# Designing a minibinder for response regulator PleD

The target is response regulator PleD from Pseudomonadota, possibly a single domain of it: MTIPKKILITDDDPINRKLVESLLKPNGYDIRSVESGQAALDAVDFDPPDLILLDLMMPGMDGFEVVRRLKADAATGRIPIVMLTALDDDGSRARLTSAGISVILTKPLDRWALQGCINQLLGGCHGIE

The starting design is a 71-residue minibinder: GPDEGLSGAQKRAKRKRRRDFIAIMEAIKQMIAEHKRNMKPGDKVEGRKIAMLIAQYNLVKKKFDEWLARQ

In silico complex, binder last:
């Protein structure tokens, strides 16, 4: 018996959301996606995911602010976050590391690296009864 | 052949991985084609999105070709 791990994708661009969903479709996750940082916070409050894939650059509430709010709340601070970012932002990497984010992937996304990071953060098969 | 010496489980995993690569590449190609059909002339935002999808396709294809070479 397996209950699929719940992955929340946060990205303001519907093309990016569809792309990430397509990259992960072979893995059988329960994938949900939202289009803004605020929608991500609302979704986490309503139905907490097992892991969040979070785009860094979004209009309004960006990925930095989403991370800050999630990590500040003990109820949500344990949810693993994988940051997805456009190429090469050394200052952003240092800032995210300081905020407790250890996994940052650059676009274009390497499906194998993405799958490996998700499996490692979720403990691979450890969630199977 | 390339499957000689593999267990049944190894053969199934190899076939699944090949199928997954192909399915991902086909999905990206469909997204590119759809956006090209709908793009208005001079739409720089859509042009950048298409370029990103092309870069994504090329990365997946590169990984697929590398994986095939190791089989």
């Amino acid at each position: 018996m397996t209950i699929p791990k719940k992955i929340l994708i946060t990205d303001d661009d519907p093309i990016n959301r569809k792309l990430v969903e397509s990259l992960l479709k072979p893995n059988g996750y329960d994938i949900r996606s939202v289009e803004s940082g605020q929608a991500a916070l609302d979704a986490v409050d309503f139905d907490p995911p097992d892991l969040i894939l979070l785009d860094l650059m979004m209009p309004g509430m960006d990925g930095f602010e989403v991370v800050r709010r999630l990590k500040a709340d003990a109820a949500t601070g344990r949810i693993p976050i994988v940051m997805l970012t456009a190429l090469d932002d050394d200052g952003s990497r240092a800032r995210l590391t300081s905020a407790g984010i250890s996994v940052i992937l650059t676009k274009p996304l390497d499906r194998w690296a993405l799958q490996g990071c998700i499996n490692q953060l979720l403990g691979g098969c450890h969630g199977i009864e | 052949g390339p499957d000689e010496g593999l267990s049944g489980a190894q053969k199934r995993a190899k076939r699944k991985r090949r199928r997954d690569f192909i399915a991902i590449m086909e999905a990206i190609k469909q997204m590119i084609a759809e956006h090209k059909r709908n793009m208005k002339p001079g739409d720089k935002v859509e042009g950048r999105k298409i370029a990103m999808l092309i870069a994504q396709y090329n990365l997946v294809k590169k990984k697929f070709d590398e994986w095939l070479a190791r089989q």

All structures and binding outcomes here come from computational prediction, and none is measured.

## Positions along the binder's two helices

Q: Step 1 makes the change L59→V in the binder's second helix. Is predicted binding better, or not?

A: It is worse. Valine is shorter than leucine and generally less at home in a helix, but neither design has a reliable placement on the target, so contacts cannot explain the result. The starting design remains the current lead.

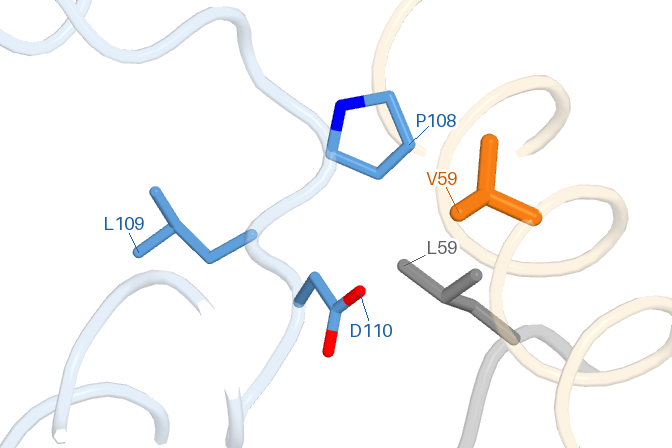
Binder change L59→V, with the old side chain in gray, the new one in orange and target residues P108, L109 and D110 in blue. These views use one predicted model apiece and draw its polar contacts as dashes; some don't hold up in repeat predictions, and the text doesn't count them.

Q: Step 2 tries I24→F in the binder's first helix. Is modelled binding tighter or looser?

A: Looser. The position stays hydrophobic but exchanges a compact, branched side chain for a broad aromatic ring. How the binder docks is uncertain with either residue, which leaves the cause open. The current lead keeps I24.

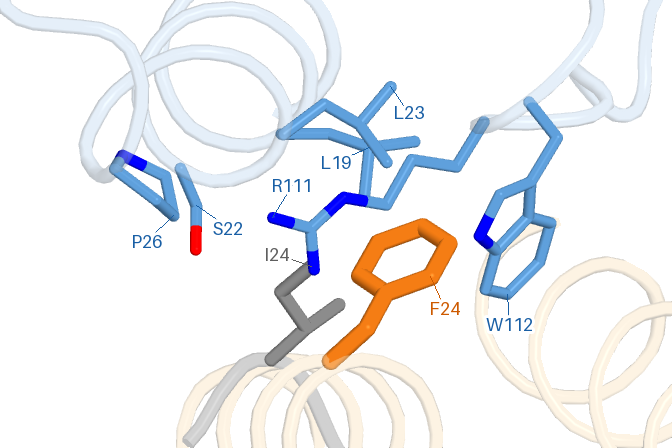
Binder change I24→F, shown with target residues L19, S22, L23, P26, R111 and W112.

Q: Step 3 places L53→Y in the binder's second helix. Does computed binding rise?

A: No, it falls. Tyrosine adds bulk and a hydroxyl group, but there is no dependable complex before or after the change in which to see their effect. The binder retains L53.

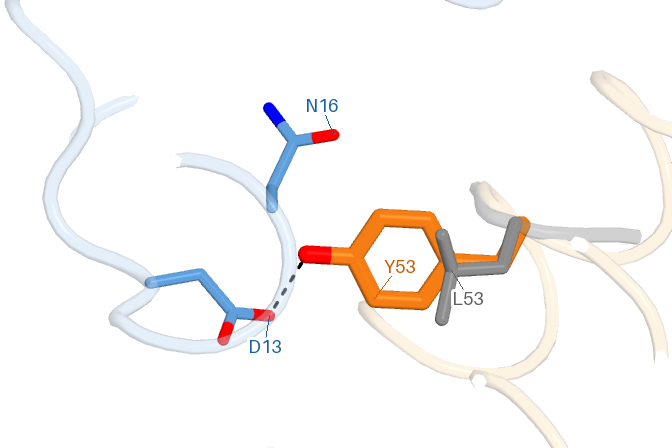
Binder change L53→Y with target residues D13 and N16, the old binder overlaid on the new pose.

Q: Step 4 makes M31→Q in the first helix. Would this variant hurt the binder's predicted grip on the target?

A: Yes, it is expected to weaken binding. Glutamine has roughly the reach of methionine but ends in a polar amide. The loss of hydrophobic character may matter, although neither version docks clearly enough to show it. The change is dropped.

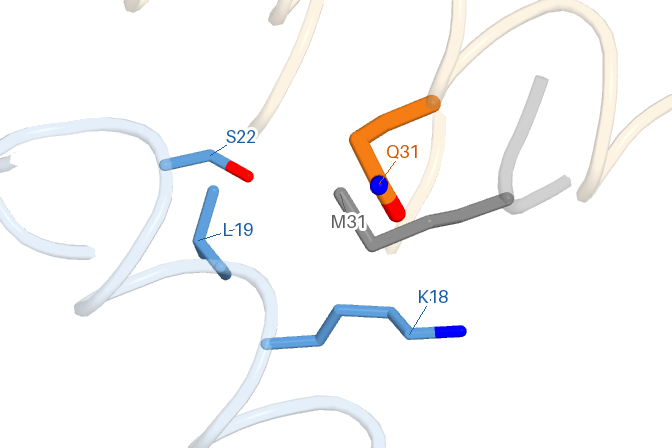
Binder change M31→Q, shown with target residues K18, L19 and S22.

Q: Step 5 tries I24→V in the first helix. Does it affect how the binder is predicted to bind?

A: It seems to: modelled binding weakens. Valine keeps the branching of isoleucine with one carbon fewer. Since phenylalanine also fares worse, the position may prefer isoleucine's size and shape, though no trustworthy contacts support that inference. I24 stays.

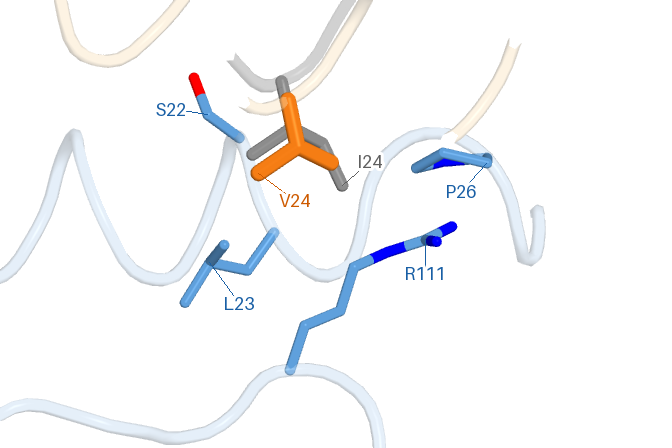
Binder change I24→V, shown with target residues S22, L23, P26 and R111.

Q: Step 6 introduces A55→Y in the binder's second helix. Is binding expected to be better, or not?

A: It is expected to be worse. A methyl group that suits a helix gives way to a large aromatic side chain. The binder's placement is unresolved in both cases, so no particular clash can be blamed. A55 is retained.

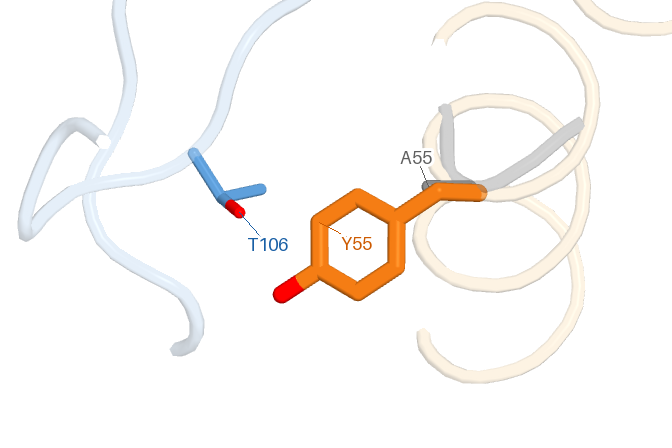
Binder change A55→Y with target residue T106, the old binder overlaid on the new pose.

Q: Step 7 makes K16→F in the binder's first helix. Does the prediction point to tighter or looser binding?

A: Looser. The change removes a positive charge and adds a hydrophobic ring, and the binder still lacks a well-defined position on the target. Contacts offer no explanation, and K16 stays.

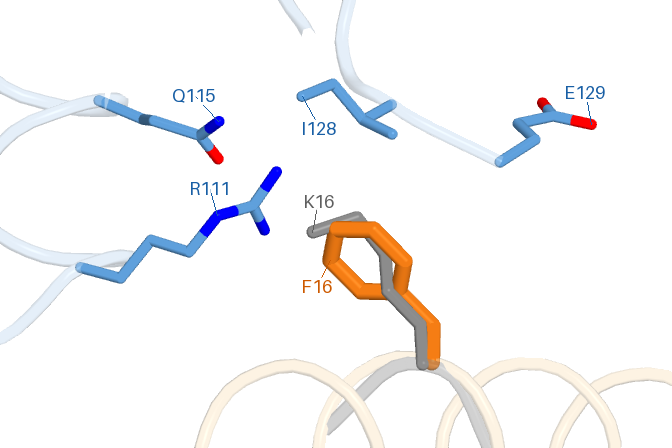
Binder change K16→F with target residues R111, Q115, I128 and E129, the old binder overlaid on the new pose.

Q: Step 8 puts I28→W into the binder's first helix. Does predicted binding rise?

A: No, it falls. Tryptophan needs much more room than isoleucine, but with the docking of both designs in doubt, crowding is only a possibility. The starting design is still the current lead.

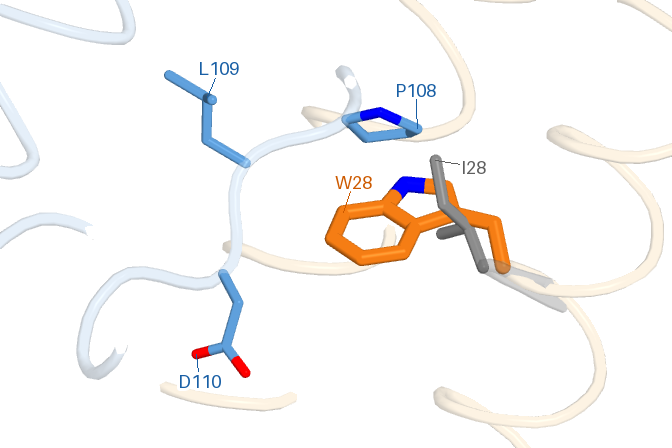
Binder change I28→W with target residues P108, L109 and D110, the old binder overlaid on the new pose.

## The binder's second helix

Q: Step 9 makes K63→N in the second helix. Would this variant hurt the binder's modelled grip?

A: No, it is predicted to improve it greatly. With lysine the binder has no reliable placement. With asparagine a defined complex appears, in which binder N63 forms a hydrogen bond to target D110 and rests against target W112.

Target D110 lies in a loop just before the helix that carries R111 and W112. A short, neutral amide may fit this junction better than a long, positively charged lysine. K63→N is carried forward in the new current lead.

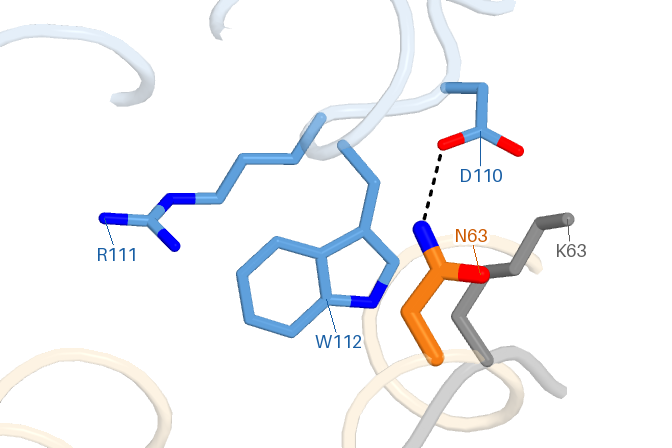
Binder change K63→N, shown with target residues D110, R111 and W112.

Q: Step 10 tries M52→E, earlier in the same binder helix. Does it affect computed binding?

A: It seems to: predicted binding weakens sharply. Binder M52 lies against the target's loop residues K107 and P108, while the glutamate variant no longer docks convincingly.

A negative charge might look like a good partner for target K107. However, the lysine's carbon chain and the proline ring offer a nonpolar surface, which flexible methionine probably covers better than a carboxylate that prefers water. The current lead keeps M52.

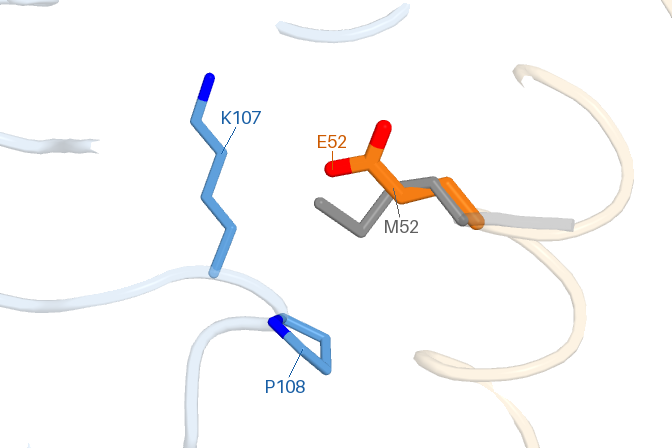
Binder change M52→E, shown with target residues K107 and P108.

Q: Step 11 makes N63→S in the binder. Is modelled binding better, or not?

A: It is far worse. Binder N63 has its hydrogen bond to target D110 and its contact with target W112, but with serine the whole placement becomes uncertain. Serine can also form hydrogen bonds, so polarity alone seems insufficient. Taken with the lysine result, this suggests that asparagine's intermediate size and amide shape suit the site. N63 stays.

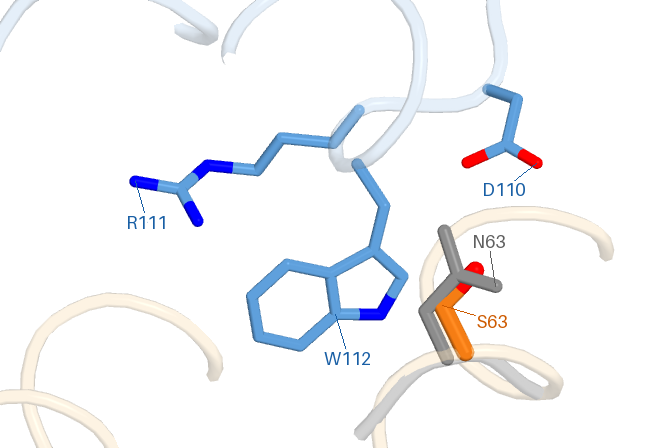
Binder change N63→S, shown with target residues D110, R111 and W112.

## The binder's first helix

Q: Step 12 introduces I28→Q in the binder. Is predicted binding tighter or looser?

A: Much looser. Binder I28 sits against L19 on a target helix, a pairing of two hydrophobic side chains, and the glutamine variant has no dependable docking. An amide is probably a poor partner for that leucine. The earlier tryptophan result, though from the starting design, hints that shape matters too. The current lead retains I28.

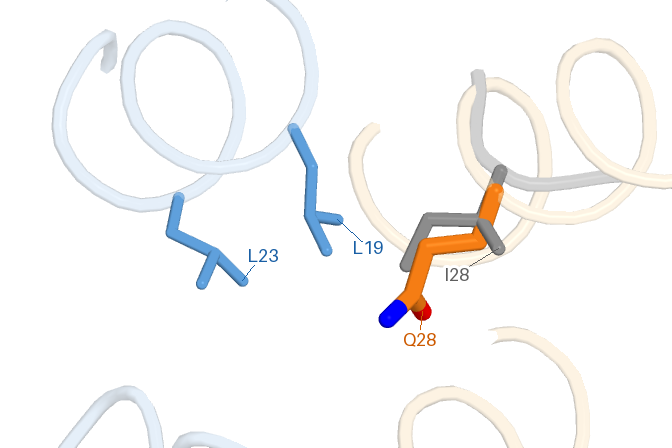
Binder change I28→Q, shown with target residues L19 and L23.

Q: Step 13 makes M31→L, about one turn further along the binder helix. Does computed binding rise?

A: Yes, it rises. Methionine and leucine both touch target K18 and L19, so the contacts alone do not explain the gain. Leucine is less flexible and may present a better-formed hydrophobic surface to target L19 and the carbon chain of K18. That reading also fits the poorer result for polar glutamine here. M31→L joins K63→N in the current lead.

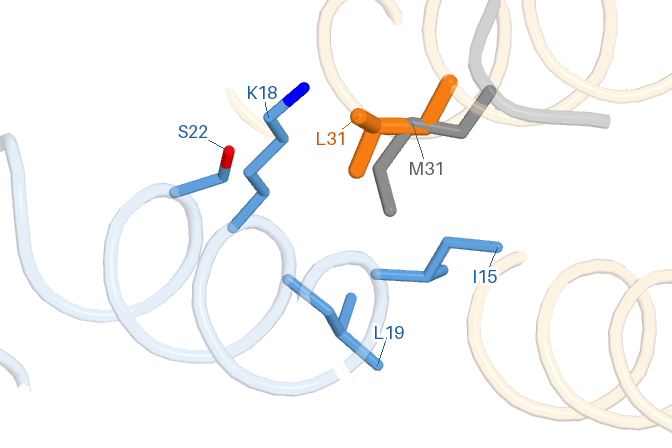
Binder change M31→L, shown with target residues I15, K18, L19 and S22.

Q: Step 14 tries H35→R, another turn along. Would this variant hurt the binder's expected grip?

A: No, the prediction improves by a large margin. Binder H35 leans on target I15. Arginine keeps that contact and adds a salt bridge to D13 in a target loop. Its length and dependable positive charge plausibly let it serve both the nonpolar and the acidic partner.

Other contacts shift as well. Binder L31 and E34 now touch target I15. Binder K49 stops packing against target D13, binder W67 leaves target W112, and binder N63 loses its hydrogen bond to target D110. The gain may therefore reflect a wider adjustment, and that hydrogen bond is unlikely to be the whole reason asparagine suits position 63. H35→R is carried forward with M31→L and K63→N.

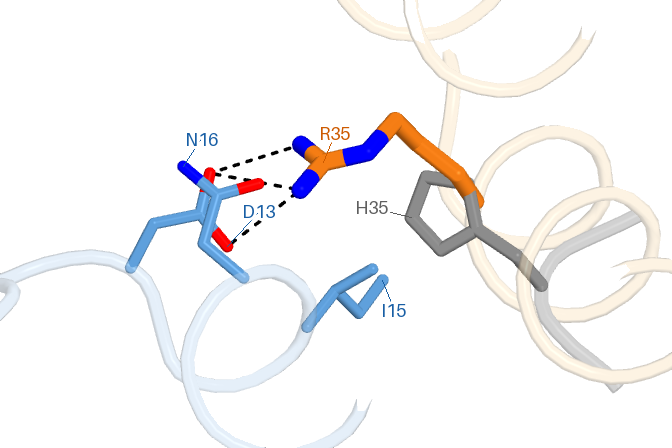
Binder change H35→R, shown with target residues D13, I15 and N16.

Q: Step 15 makes I24→E in the binder. Does it affect modelled binding?

A: It seems to: predicted binding weakens. Binder I24 nestles against target L23, P26 and R111. Glutamate still touches target L23, and it both contacts and hydrogen-bonds to target S22, but it gives up P26 and R111. Binder N63 also loses contact with target W112.

No salt bridge to target R111 appears, and the new hydrogen bond apparently fails to repay the lost packing. The current lead keeps I24.

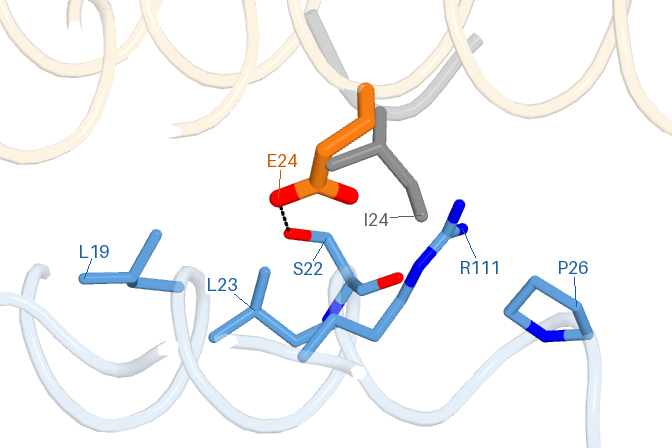
Binder change I24→E, shown with target residues L19, S22, L23, P26 and R111.

Q: Step 16 tries I24→Y at the same binder position. Is computed binding tighter or looser?

A: Far looser. Where isoleucine meets target L23, P26 and R111, tyrosine meets target L19, S22 and L23. On the binder's other helix, Q56 stops packing against target L109.

The large ring may be unable to occupy isoleucine's place and may disturb the neighboring interface. Phenylalanine and valine fare worse in the starting design, as do glutamate and tyrosine in the current lead, which suggests a need for both nonpolar character and a close match in size. I24 stays.

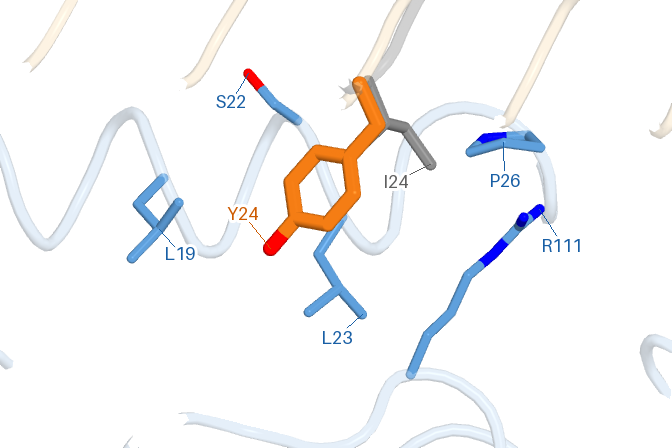
Binder change I24→Y, shown with target residues L19, S22, L23, P26 and R111.

## Polar side chains on both binder helices

Q: Step 17 makes Q56→V in the binder's second helix. Does predicted binding rise?

A: No, it falls steeply. Binder Q56 touches target L19, P108 and L109 and forms a hydrogen bond to the backbone of L109, linking a target helix with a target loop. With valine, the binder has no credible placement.

Valine is shorter, has no side-chain group for hydrogen bonding and is less favorable in a helix. Any of these could contribute, and this change cannot separate them. The current lead retains Q56.

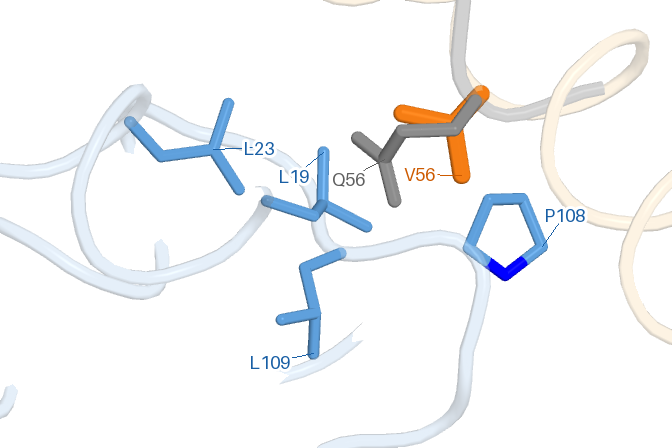
Binder change Q56→V with target residues L19, L23, P108 and L109, the variant overlaid on the earlier design's pose.

Q: Step 18 introduces R17→V in the first helix. Would this variant hurt the binder's modelled grip?

A: No, binding is expected to hold about steady. Binder R17 lies against target W112, whereas valine makes no lasting contact with the target. The arginine's contact thus seems to contribute little, perhaps because binder F21 and N63 also touch that tryptophan. With no clear gain, the current lead keeps R17.

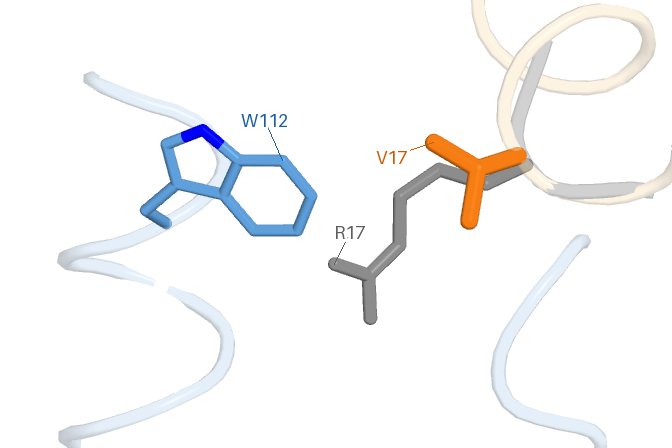
Binder change R17→V, shown with target residue W112.

## The whole interface

The best design overall is the one from step 14, carrying M31→L, H35→R and K63→N. It is predicted to bind far better than the starting design, and its interface is modelled with confidence.

Its sequence is: GPDEGLSGAQKRAKRKRRRDFIAIMEAIKQLIAERKRNMKPGDKVEGRKIAMLIAQYNLVKKNFDEWLARQ

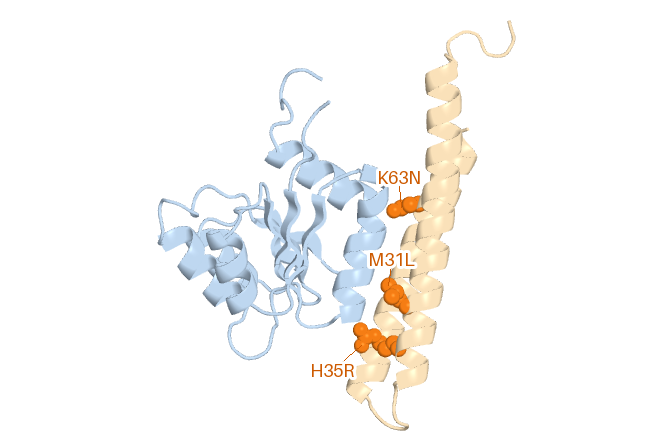
The whole final complex, with the target in pale blue, the binder in pale orange and the side chains that differ from the start as orange spheres.

Along the binder's first helix, the predictions favor medium-sized aliphatic side chains facing the target's helical surface. Binder I24 meets target L23, P26 and R111, binder I28 meets target L19, and binder L31 meets target I15, K18 and L19. Beside this strip they favor a long, positively charged side chain at binder position 35, where arginine pairs with target D13 while touching I15. The final model also has salt bridges from binder E34 to target K18 and from binder K49 to target D13, though no step tests their importance.

Along the second helix, the predictions favor a flexible nonpolar residue and two amides. Binder M52 covers target K107 and P108, binder Q56 reaches the backbone of target L109, and binder N63 rests against target W112. Binder L53, A55 and L59 add further contacts, but their replacements are tried only while docking is uncertain, so the preferences there are less firmly explained.

The predictions disfavor aromatic bulk at binder positions 24 and 28, a smaller valine at 24, and the polar or acidic replacements tried at 24, 28, 31 and 52. They also disfavor valine at 56 and either lysine or serine at 63. Binder position 17, which accepts valine with little predicted effect, appears to leave more room for variation.